The target is adenylyl-sulfate kinase from a bacterium, an enzyme that phosphorylates adenylyl sulfate during sulfate assimilation; the chain used here may be one domain of it. Target sequence: MRQGTGFILWLTGMSGAGKSTLSRALRERLASVRAVEVLDGDEVRTWLSRGLGFSREDRDENVRRIGQVARLLGRHGVGVLVAAISPYRGSREEVRRMAAQEGIPFVEVYIQASLDALIARDVKGLYKKALAGEIPHFTGVSDPYEPPEAPEVTVRSDAEPVEAGVERTLEALRSRGLLGAAAA

The binder sits on a surface with a greasy middle and charged edges. Helices of the target supply Trp47, Leu48, Val69, Leu72 and Leu73, along with the charged or polar Glu43, Arg65, Gln68, Arg75 and His76. A neighboring strand adds Glu37, Val38 and Leu39, and loops bring in Met1, Gln3, Arg34 and Ala35. Every structure and every binding outcome on this page is a model's estimate, and nothing has been measured.

The binder is a 71-residue minibinder that meets the target with two helices. Starting design: QREDQSRFYRRIARRILRDLAEMYREAIRAAEQASDEDQKRRRREEVEFMALFFAFIMKAIARLLASPDRQ

Modelled complex:
């Protein structure tokens, strides 16, 4: 089997925007043609980032830690799918810069959904609680989210089906030679 | 084909672990070279992070080696 080039596919967006849904669908499409690994921000906080809170400093440190894992795996030919809110532009750009220094392709996917759509979908009631002040430090409500300025892919999860985002993201990977020679 | 894929994954796992061990040794060396108490504290925190990093990478490798991939 031919070894594919490692890469970092970084999915950023607010809670409930569809990061996990898109990452799972992408993993299903990629797993048969190359080595892939998913780094889920919620899982990371139970392990790698245990003890970090939600201050700007702690959120940036969480992104730095995820970036270190992603770069190690990507250096060795793994396609790394990161699904994390990662709200601050500076820390995402630092991961991008460090990946570039190591020759690891970095593809940023902005999963965009309006706050109104997220509040309307609010399946677990988190936005309702955050708006009532019951959850402090909630990104997009009491804490800021800084959209990417130049993401390689934008997916409007409030306006298009997940399949459209999957295909657009796969095309971004394909055009960069990241799907491997036997990609279907 | 499955055997070739398995050998490939074992090779990248070995390379990942070698790099991780070097990163850990570097963090320990930096902690040993710290000259003041604030620097010692920061370096110790980085060594503790590297231990969690090791654990997380081991889980990732286990997933890669146990992948349900077909050929």
């Amino acid at each position: 089997m031919r070894q594919g080039t490692g890469f970092i596919l970084w999915l950023t967006g607010m809670s409930g925007a569809g990061k996990s849904t898109l990452s799972r669908a992408l993993r299903e499409r990629l797993a048969s043609v190359r080595a892939v690994e998913v780094l889920d921000g919620d899982e990371v906080r139970t392990w790698l980032s245990r003890g970090l809170g939600f201050s700007r400093e702690d959120r940036d440190e969480n992104v730095r830690r995820i970036g270190q894992v992603a770069r190690l795996l990507g250096r060795h030919g793994v396609g790394v799918l990161v699904a994390a809110i990662s709200p601050y532009r500076g820390s995402r750009e630092e991961v991008r810069r460090m990946a570039a220094q190591e020759g690891i392709p970095f593809v940023e996917v902005y999963i965009q959904a309006s706050l109104d759509a997220l509040i309307a979908r609010d399946v677990k009631g988190l936005y309702k609680k955050a708006l009532a002040g019951e959850i402090p430090h909630f990104t997009g409500v009491s804490d800021p989210y800084e959209p990417p300025e130049a993401p390689e892919v934008t997916v409007r999860s409030d306006a298009e089906p997940v399949e459209a985002g999957v295909e657009r993201t796969l095309e971004a990977l394909r055009s960069r030679g990241l799907l491997g020679a036997a990609a279907a | 084909q499955r055997e070739d894929q398995s050998r490939f994954y074992r090779r990248i796992a070995r390379r990942i672990l070698r790099d991780l061990a070097e990163m850990y040794r570097e963090a320990i060396r930096a902690a040993e070279q710290a000259s003041d108490e604030d620097q010692k504290r920061r370096r110790r925190e980085e060594v503790e992070f590297m231990a969690l990093f090791f654990a997380f990478i081991m889980k990732a490798i286990a997933r890669l080696l146990a992948s349900p991939d077909r050929q």

In the starting pose, the binder's first helix places Ile16, Asp19 and Leu20 near the target's Leu72 and His76. Its second helix lays Phe49, Phe53, Phe56 and Ile57 along the greasy middle, with Lys59 and Arg63 forming salt bridges to the target's Glu43 and Glu37. This design is the first current lead.

The first mutant carries threonine in place of Ile16 and lysine in place of Phe56. Introduced into this binder, the pair is predicted to be a severe setback for binding. In the lead, the binder's Ile16 packs against the target's Leu72 and His76, while Phe56 covers Leu39, Trp47 and Val69. The mutant has no reliable predicted pose, so its new contacts can't be read. A likely reason is that both substitutions put polar groups where the target offers mostly greasy surface. The lead stays.

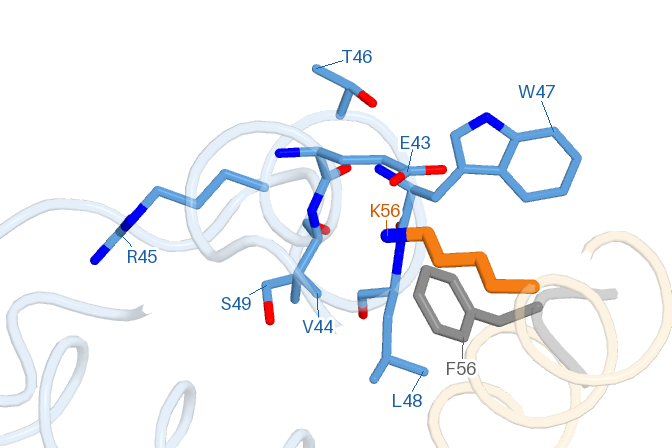
Lysine in place of Phe56, laid onto the earlier design's pose, near the target's Val44, Trp47 and Leu48; old side chain gray, new one orange, target residues blue. Each close-up shows one of several predicted models, with close polar atoms joined by dashes; some don't hold up in repeat predictions, and the text doesn't count them.

The next mutant has leucine in place of Asp19, glutamine in place of Glu46, leucine in place of Phe53 and lysine in place of Arg63. Here's what this set does to the binder: it lowers predicted affinity by a large margin. Before the change, the binder's Asp19 pairs with the target's Arg75 and hydrogen-bonds to His76, Glu46 pairs with Arg64, and Arg63 pairs with Glu37. Phe53 lies over Leu48, Gln68, Val69 and Leu72. The model again can't settle on a pose. Losing the negative charges opposite two target arginines may contribute, but the four substitutions can't be separated. The lead is unchanged.

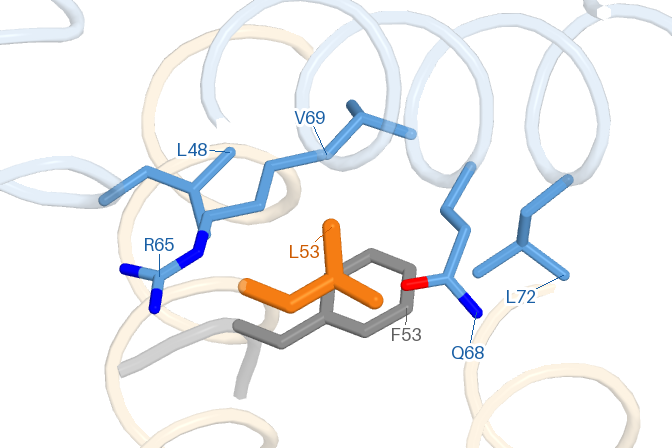
Leucine in place of Phe53, laid onto the earlier design's pose, with the target's Leu48, Arg65, Gln68, Val69 and Leu72.

Another mutant combines asparagine in place of Asp4, alanine in place of Phe49, glycine in place of Leu52 and methionine in place of Ala55. This combination leaves the binder a weaker one, by prediction. The binder's Phe49 rests on the target's Leu48, Arg65 and Gln68; Ala49 only grazes the first two. Leu52 gives up its packing on Leu48, and residue 55 loses its contact with Trp47. Position 4 has little contact either way. The likeliest reading is lost greasy bulk on the second helix, shared among several positions. The lead stays.

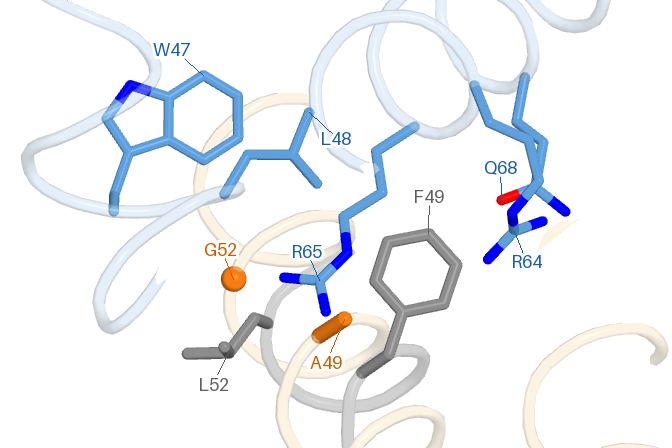
Alanine in place of Phe49 and glycine in place of Leu52, with the target's Trp47, Leu48, Arg64, Arg65 and Gln68.

The mutant that follows has asparagine in place of Asp19, alanine in place of Ile57, arginine in place of Lys59 and alanine in place of Arg63. Against the current lead, this variant loses heavily on predicted affinity. The lead's Asp19 forms a salt bridge with the target's Arg75, Ile57 packs on Leu72 and Leu73, Lys59 pairs with Glu43 while lying on Trp47, and Arg63 pairs with Glu37. No trustworthy pose emerges for the mutant. Two of the substitutions remove a charge that faces an opposite charge on the target, which plausibly hurts, though no single one can be blamed. The lead is kept.

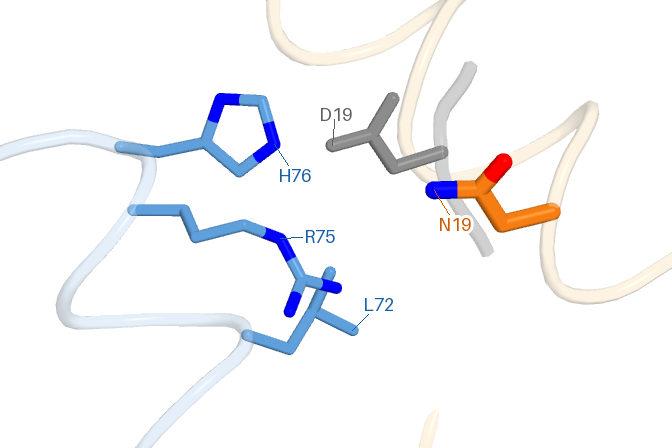
Asparagine in place of Asp19, with the target's Leu72, Arg75 and His76.

Two neighbors on the second helix change next: tyrosine in place of Phe56 and leucine in place of Ala60. As long as both are included, the binder is expected to outbind the current lead by a wide margin. Tyr56 keeps the contacts with the target's Leu39, Trp47 and Val69, adds Glu43, Val44 and Leu48, and hydrogen-bonds to Glu43. Leu60 still touches Glu37 and now reaches Leu39. Nearby, the binder's Arg63 gains a hydrogen bond to the backbone of Val38. Tyrosine probably suits this spot because it is aromatic yet can also satisfy a polar neighbor; how much Leu60 adds is not isolated. This mutant becomes the current lead.

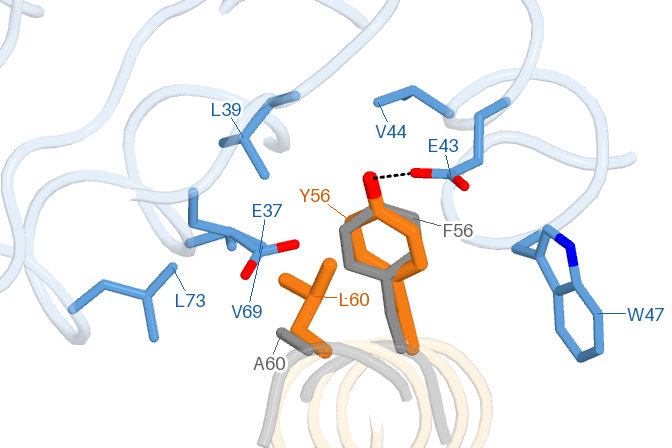
Tyrosine in place of Phe56 and leucine in place of Ala60, with the target's Glu37, Leu39, Glu43, Val44, Trp47, Val69 and Leu73.

On the new lead, a mutant places arginine at two positions of the second helix, in place of Glu45 and of Ala55. Introduced into this binder, the pair is predicted to be a neutral change for binding. Neither residue holds a steady contact with the target before or after, so the interface has little to register. The lead stays.

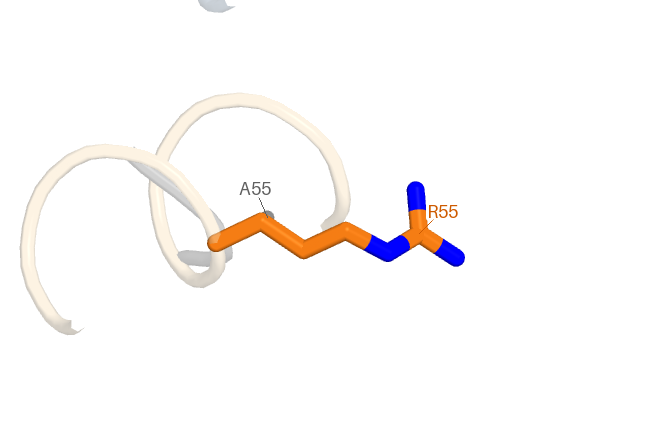
Arginine in place of Ala55, with no target residue close enough to be drawn.

A further mutant has isoleucine in place of Gln5 and aspartate in place of Phe49. Here's what they do to this binder: they lower its predicted affinity. Position 5 makes no steady contact in either version. At position 49, phenylalanine's packing on the target's Leu48, Arg65 and Gln68 gives way to a salt bridge between Asp49 and Arg65, with the target's Glu61 close by and carrying the same charge as the aspartate. One salt bridge apparently doesn't repay the lost aromatic surface. The lead is retained.

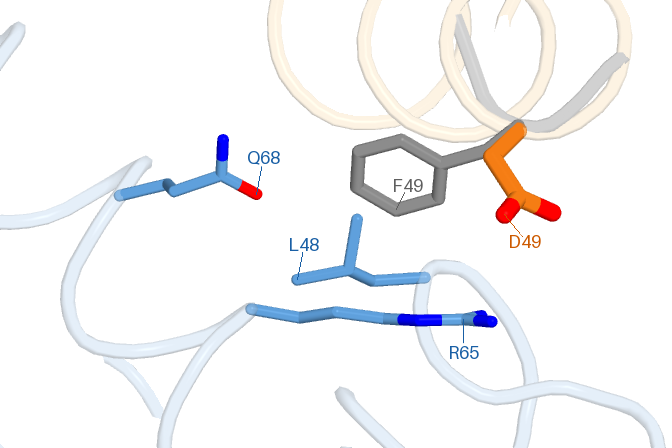
Aspartate in place of Phe49, with the target's Leu48, Arg65 and Gln68.

Position 5 is then tested alone, with arginine in place of Gln5. This single substitution leaves the binder an equally good one, as far as the model can tell. Gln5, on the first helix, has no steady contact, whereas Arg5 packs on the target's Met1. The added contact seems to be worth little. The lead doesn't change.

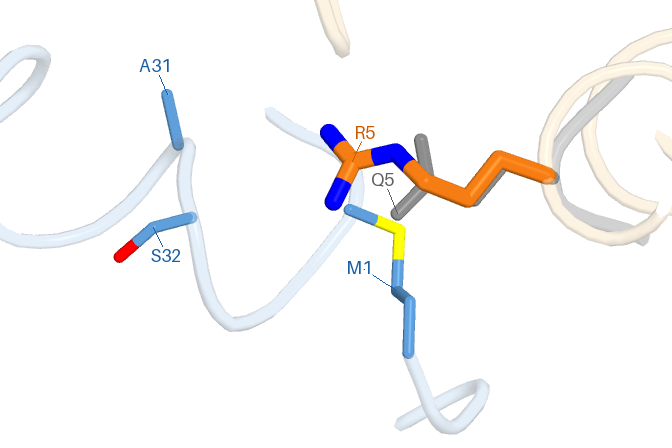
Arginine in place of Gln5, with the target's Met1, Ala31 and Ser32.

The following mutant has methionine in place of Phe8, glutamine in place of Arg11, lysine in place of Ile16 and isoleucine in place of Phe49. Against the current lead, it loses badly on predicted affinity, and the binder settles into a different pose. Met8 no longer touches the target's Met1 and Gln3. Lys16 trades the packing on Leu72, Leu73 and His76 for a salt bridge with Glu37, near the like-charged Arg27. Ile49 still finds greasy neighbors in Leu48, Val69 and Leu72. A charge in place of the greasy Ile16 is a plausible culprit, but the shifted pose blurs the comparison. The lead stays.

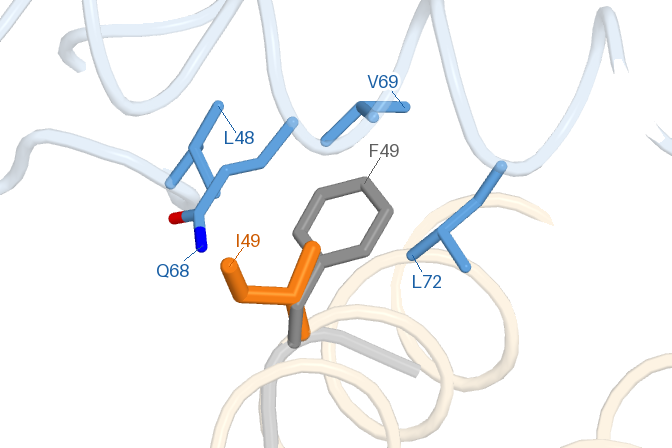
Isoleucine in place of Phe49, with the old binder laid onto the new pose and the target's Leu48, Gln68, Val69 and Leu72.

Four substitutions come together in the next mutant: valine in place of Ile16, methionine in place of Phe53, valine in place of Ile57 and histidine in place of Gln71. As long as they are included, the binder is predicted to outbind the current lead. Val16 keeps the target's Leu72, Leu73 and His76, and Met53 keeps Leu48, Gln68, Val69 and Leu72. Val57 holds Val69 but drops Leu72, and position 71 hardly meets the target in either form. The contacts barely change, so they don't explain the gain; they show only that these greasy replacements are tolerated. All four substitutions carry forward in the new lead.

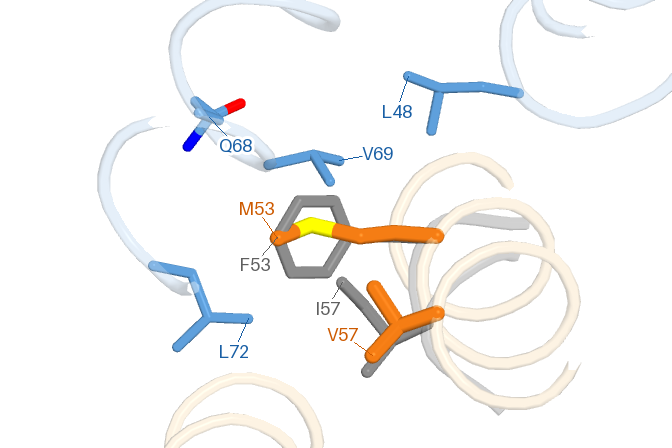
Methionine in place of Phe53 and valine in place of Ile57, with the target's Leu48, Gln68, Val69 and Leu72.

A single substitution follows on the first helix, alanine in place of Phe8. Introduced into this binder, it is predicted to be an improvement for binding. Phe8 packs on the target's Gln3, while Ala8 merely brushes Met1 and Gln3. Elsewhere, the binder's Tyr9 gains packing on Arg34 and a hydrogen bond to the backbone of Ala35, and Asp19 gains packing on His76. A large aromatic ring against a polar glutamine may have been earning little, so losing it costs little. This mutant is the new lead.

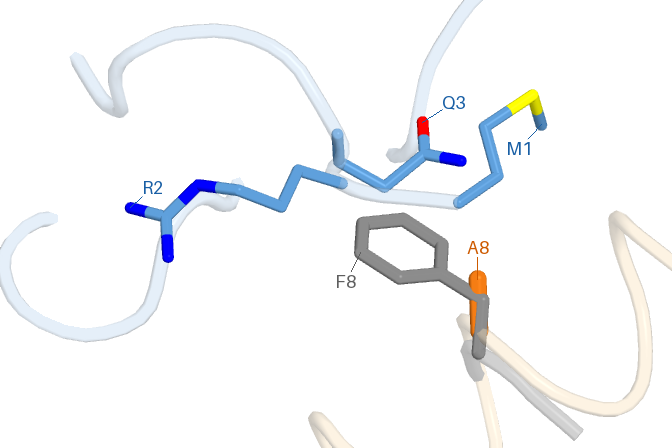
Alanine in place of Phe8, with the target's Met1, Arg2 and Gln3.

Next comes alanine in place of Asp38, near the start of the second helix. Here's what it does to this binder: it keeps predicted affinity essentially unchanged. Neither side chain has a steady contact with the target, which fits the result. The lead stays.

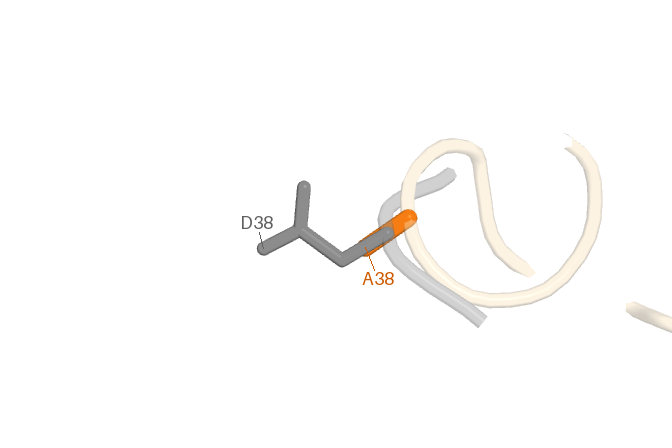
Alanine in place of Asp38, with no target residue close enough to be drawn.

A broader mutant has arginine in place of Ala21, glutamine in place of Arg25, leucine in place of Lys59 and glycine in place of Ala62. The set leaves the binder about equally good, by prediction. Only position 59 meets the target: Leu59 still packs on Glu43 and Trp47 but gives up the salt bridge with Glu43. Tyr56 also loses its hydrogen bond to Glu43, while the binder's Leu52 and Ala55 gain packing on Leu48 and Trp47. These shifts may offset one another, though the contacts can't prove it. The lead is unchanged.

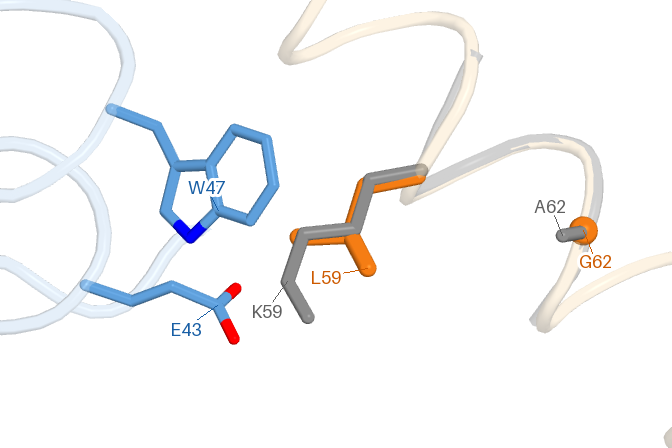
Leucine in place of Lys59 and glycine in place of Ala62, with the target's Glu43 and Trp47.

Another mutant has lysine in place of Arg11, histidine in place of Tyr56, arginine in place of Lys59 and leucine in place of Arg63. Against the current lead, this variant loses by a large margin on predicted affinity. His56 keeps the target's Val44, Trp47 and Leu48 but loses Leu39, Val69 and the hydrogen bond to Glu43. Arg59 preserves the salt bridge with Glu43. Leu63 has no steady contact, where Arg63 pairs with Glu37 and Glu43. Fewer contacts at 56 and a missing positive charge at 63 both look costly, and their shares can't be split. The lead stays.

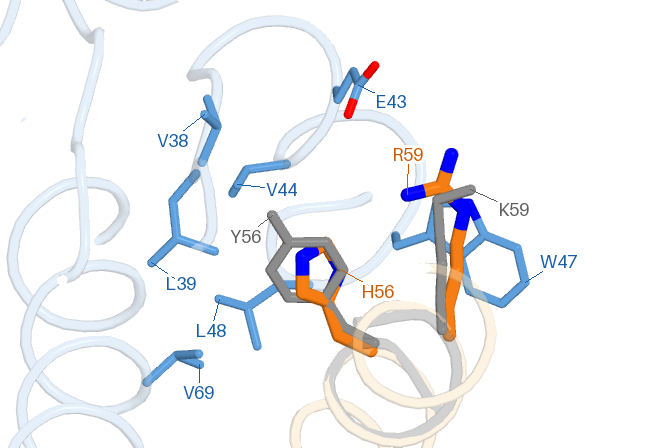
Histidine in place of Tyr56 and arginine in place of Lys59, with the target's Val38, Leu39, Glu43, Val44, Trp47, Leu48 and Val69.

Leucine in place of Lys59 returns, now joined by arginine in place of Ile12 on the first helix. As long as both are included, the binder is expected to underperform the current lead. Arg12 leaves the target's Gln3, packs on His76 and Val78, and hydrogen-bonds to the backbone of His76. Meanwhile the binder's Tyr9 loses its contacts with Arg34 and its hydrogen bond to the backbone of Ala35. Leu59 sits in an earlier mutant that holds level, so suspicion leans toward the bulky, charged Arg12, without proof. The lead is kept.

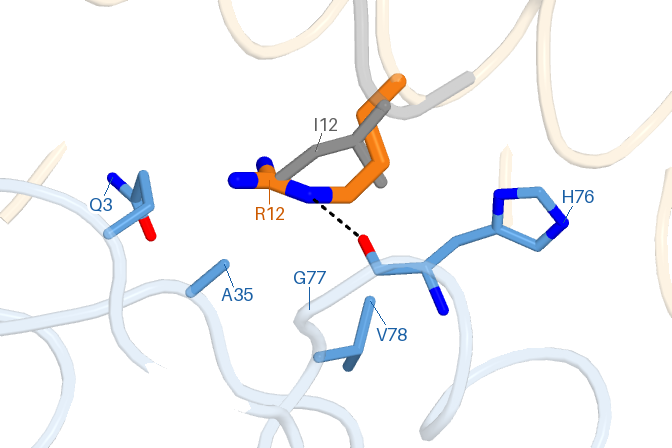
Arginine in place of Ile12, with the target's Gln3, Ala35, His76, Gly77 and Val78.

One more mutant has arginine in place of Gln33 and aspartate in place of Gln39, where the two helices connect. Introduced into this binder, the pair is predicted to be a neutral change for binding. Neither position steadily touches the target in either version, so new charges there have nothing to meet. The lead stays.

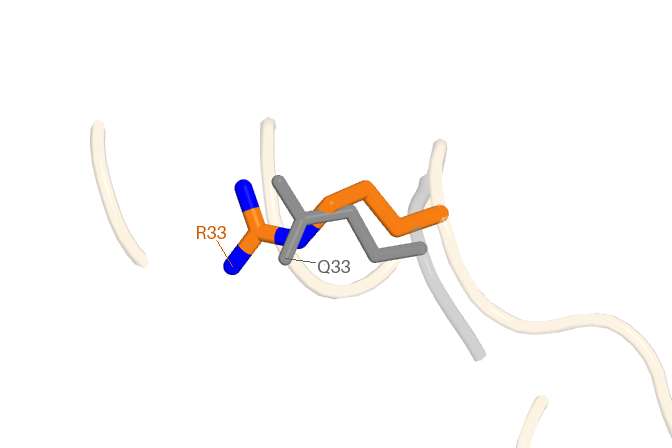
Arginine in place of Gln33, with no target residue close enough to be drawn.

The overall best is therefore the mutant with alanine in place of Phe8, which also carries Val16, Met53, Tyr56, Val57, Leu60 and His71. It is predicted to bind far better than the starting design. Best design: QREDQSRAYRRIARRVLRDLAEMYREAIRAAEQASDEDQKRRRREEVEFMALMFAYVMKLIARLLASPDRH

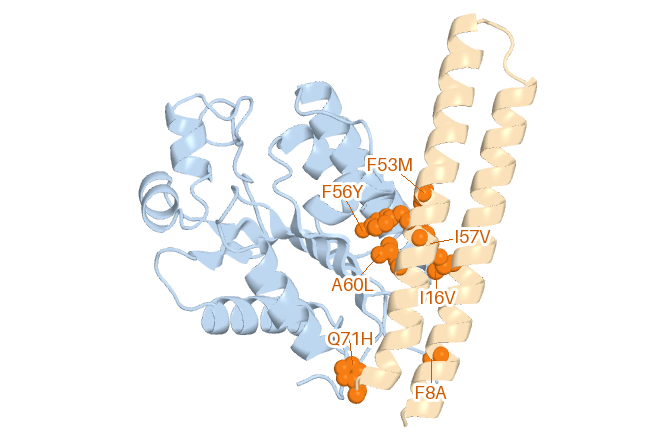
The whole final complex, target pale blue and binder pale orange, with side chains that differ from the start as orange spheres.

What the predictions favor on this target is a greasy stripe framed by matched charges. On the second helix, position 49 favors phenylalanine over the target's Leu48, Arg65 and Gln68; alanine, aspartate and isoleucine all appear in weaker mutants, though never alone. Position 53 accepts methionine, and 57 accepts valine. Position 56 favors tyrosine, which covers Trp47 and its neighbors while reaching Glu43; the mutants with lysine or histidine there fare far worse. Leucine at 60 arrives with that tyrosine and shares the credit.

On the first helix, position 16 wants a greasy side chain such as valine against Leu72 and His76, and position 12 seems better greasy than charged. Position 8 does better with small alanine than with phenylalanine, the clearest lesson here because that substitution is tested alone.

Around the edge, aspartate at 19 faces the target's Arg75 and arginine at 63 faces Glu37 and Glu43. Every mutant that replaces either one is far weaker, always in company with other substitutions. Lysine at 59 looks less critical, since leucine there can hold level in one combination.

The things to avoid are polar or charged groups in the greasy stripe and the loss of charges that face an opposite charge. Changes at positions that don't touch the target, such as 38, 33 and 39, are predicted to do little for binding.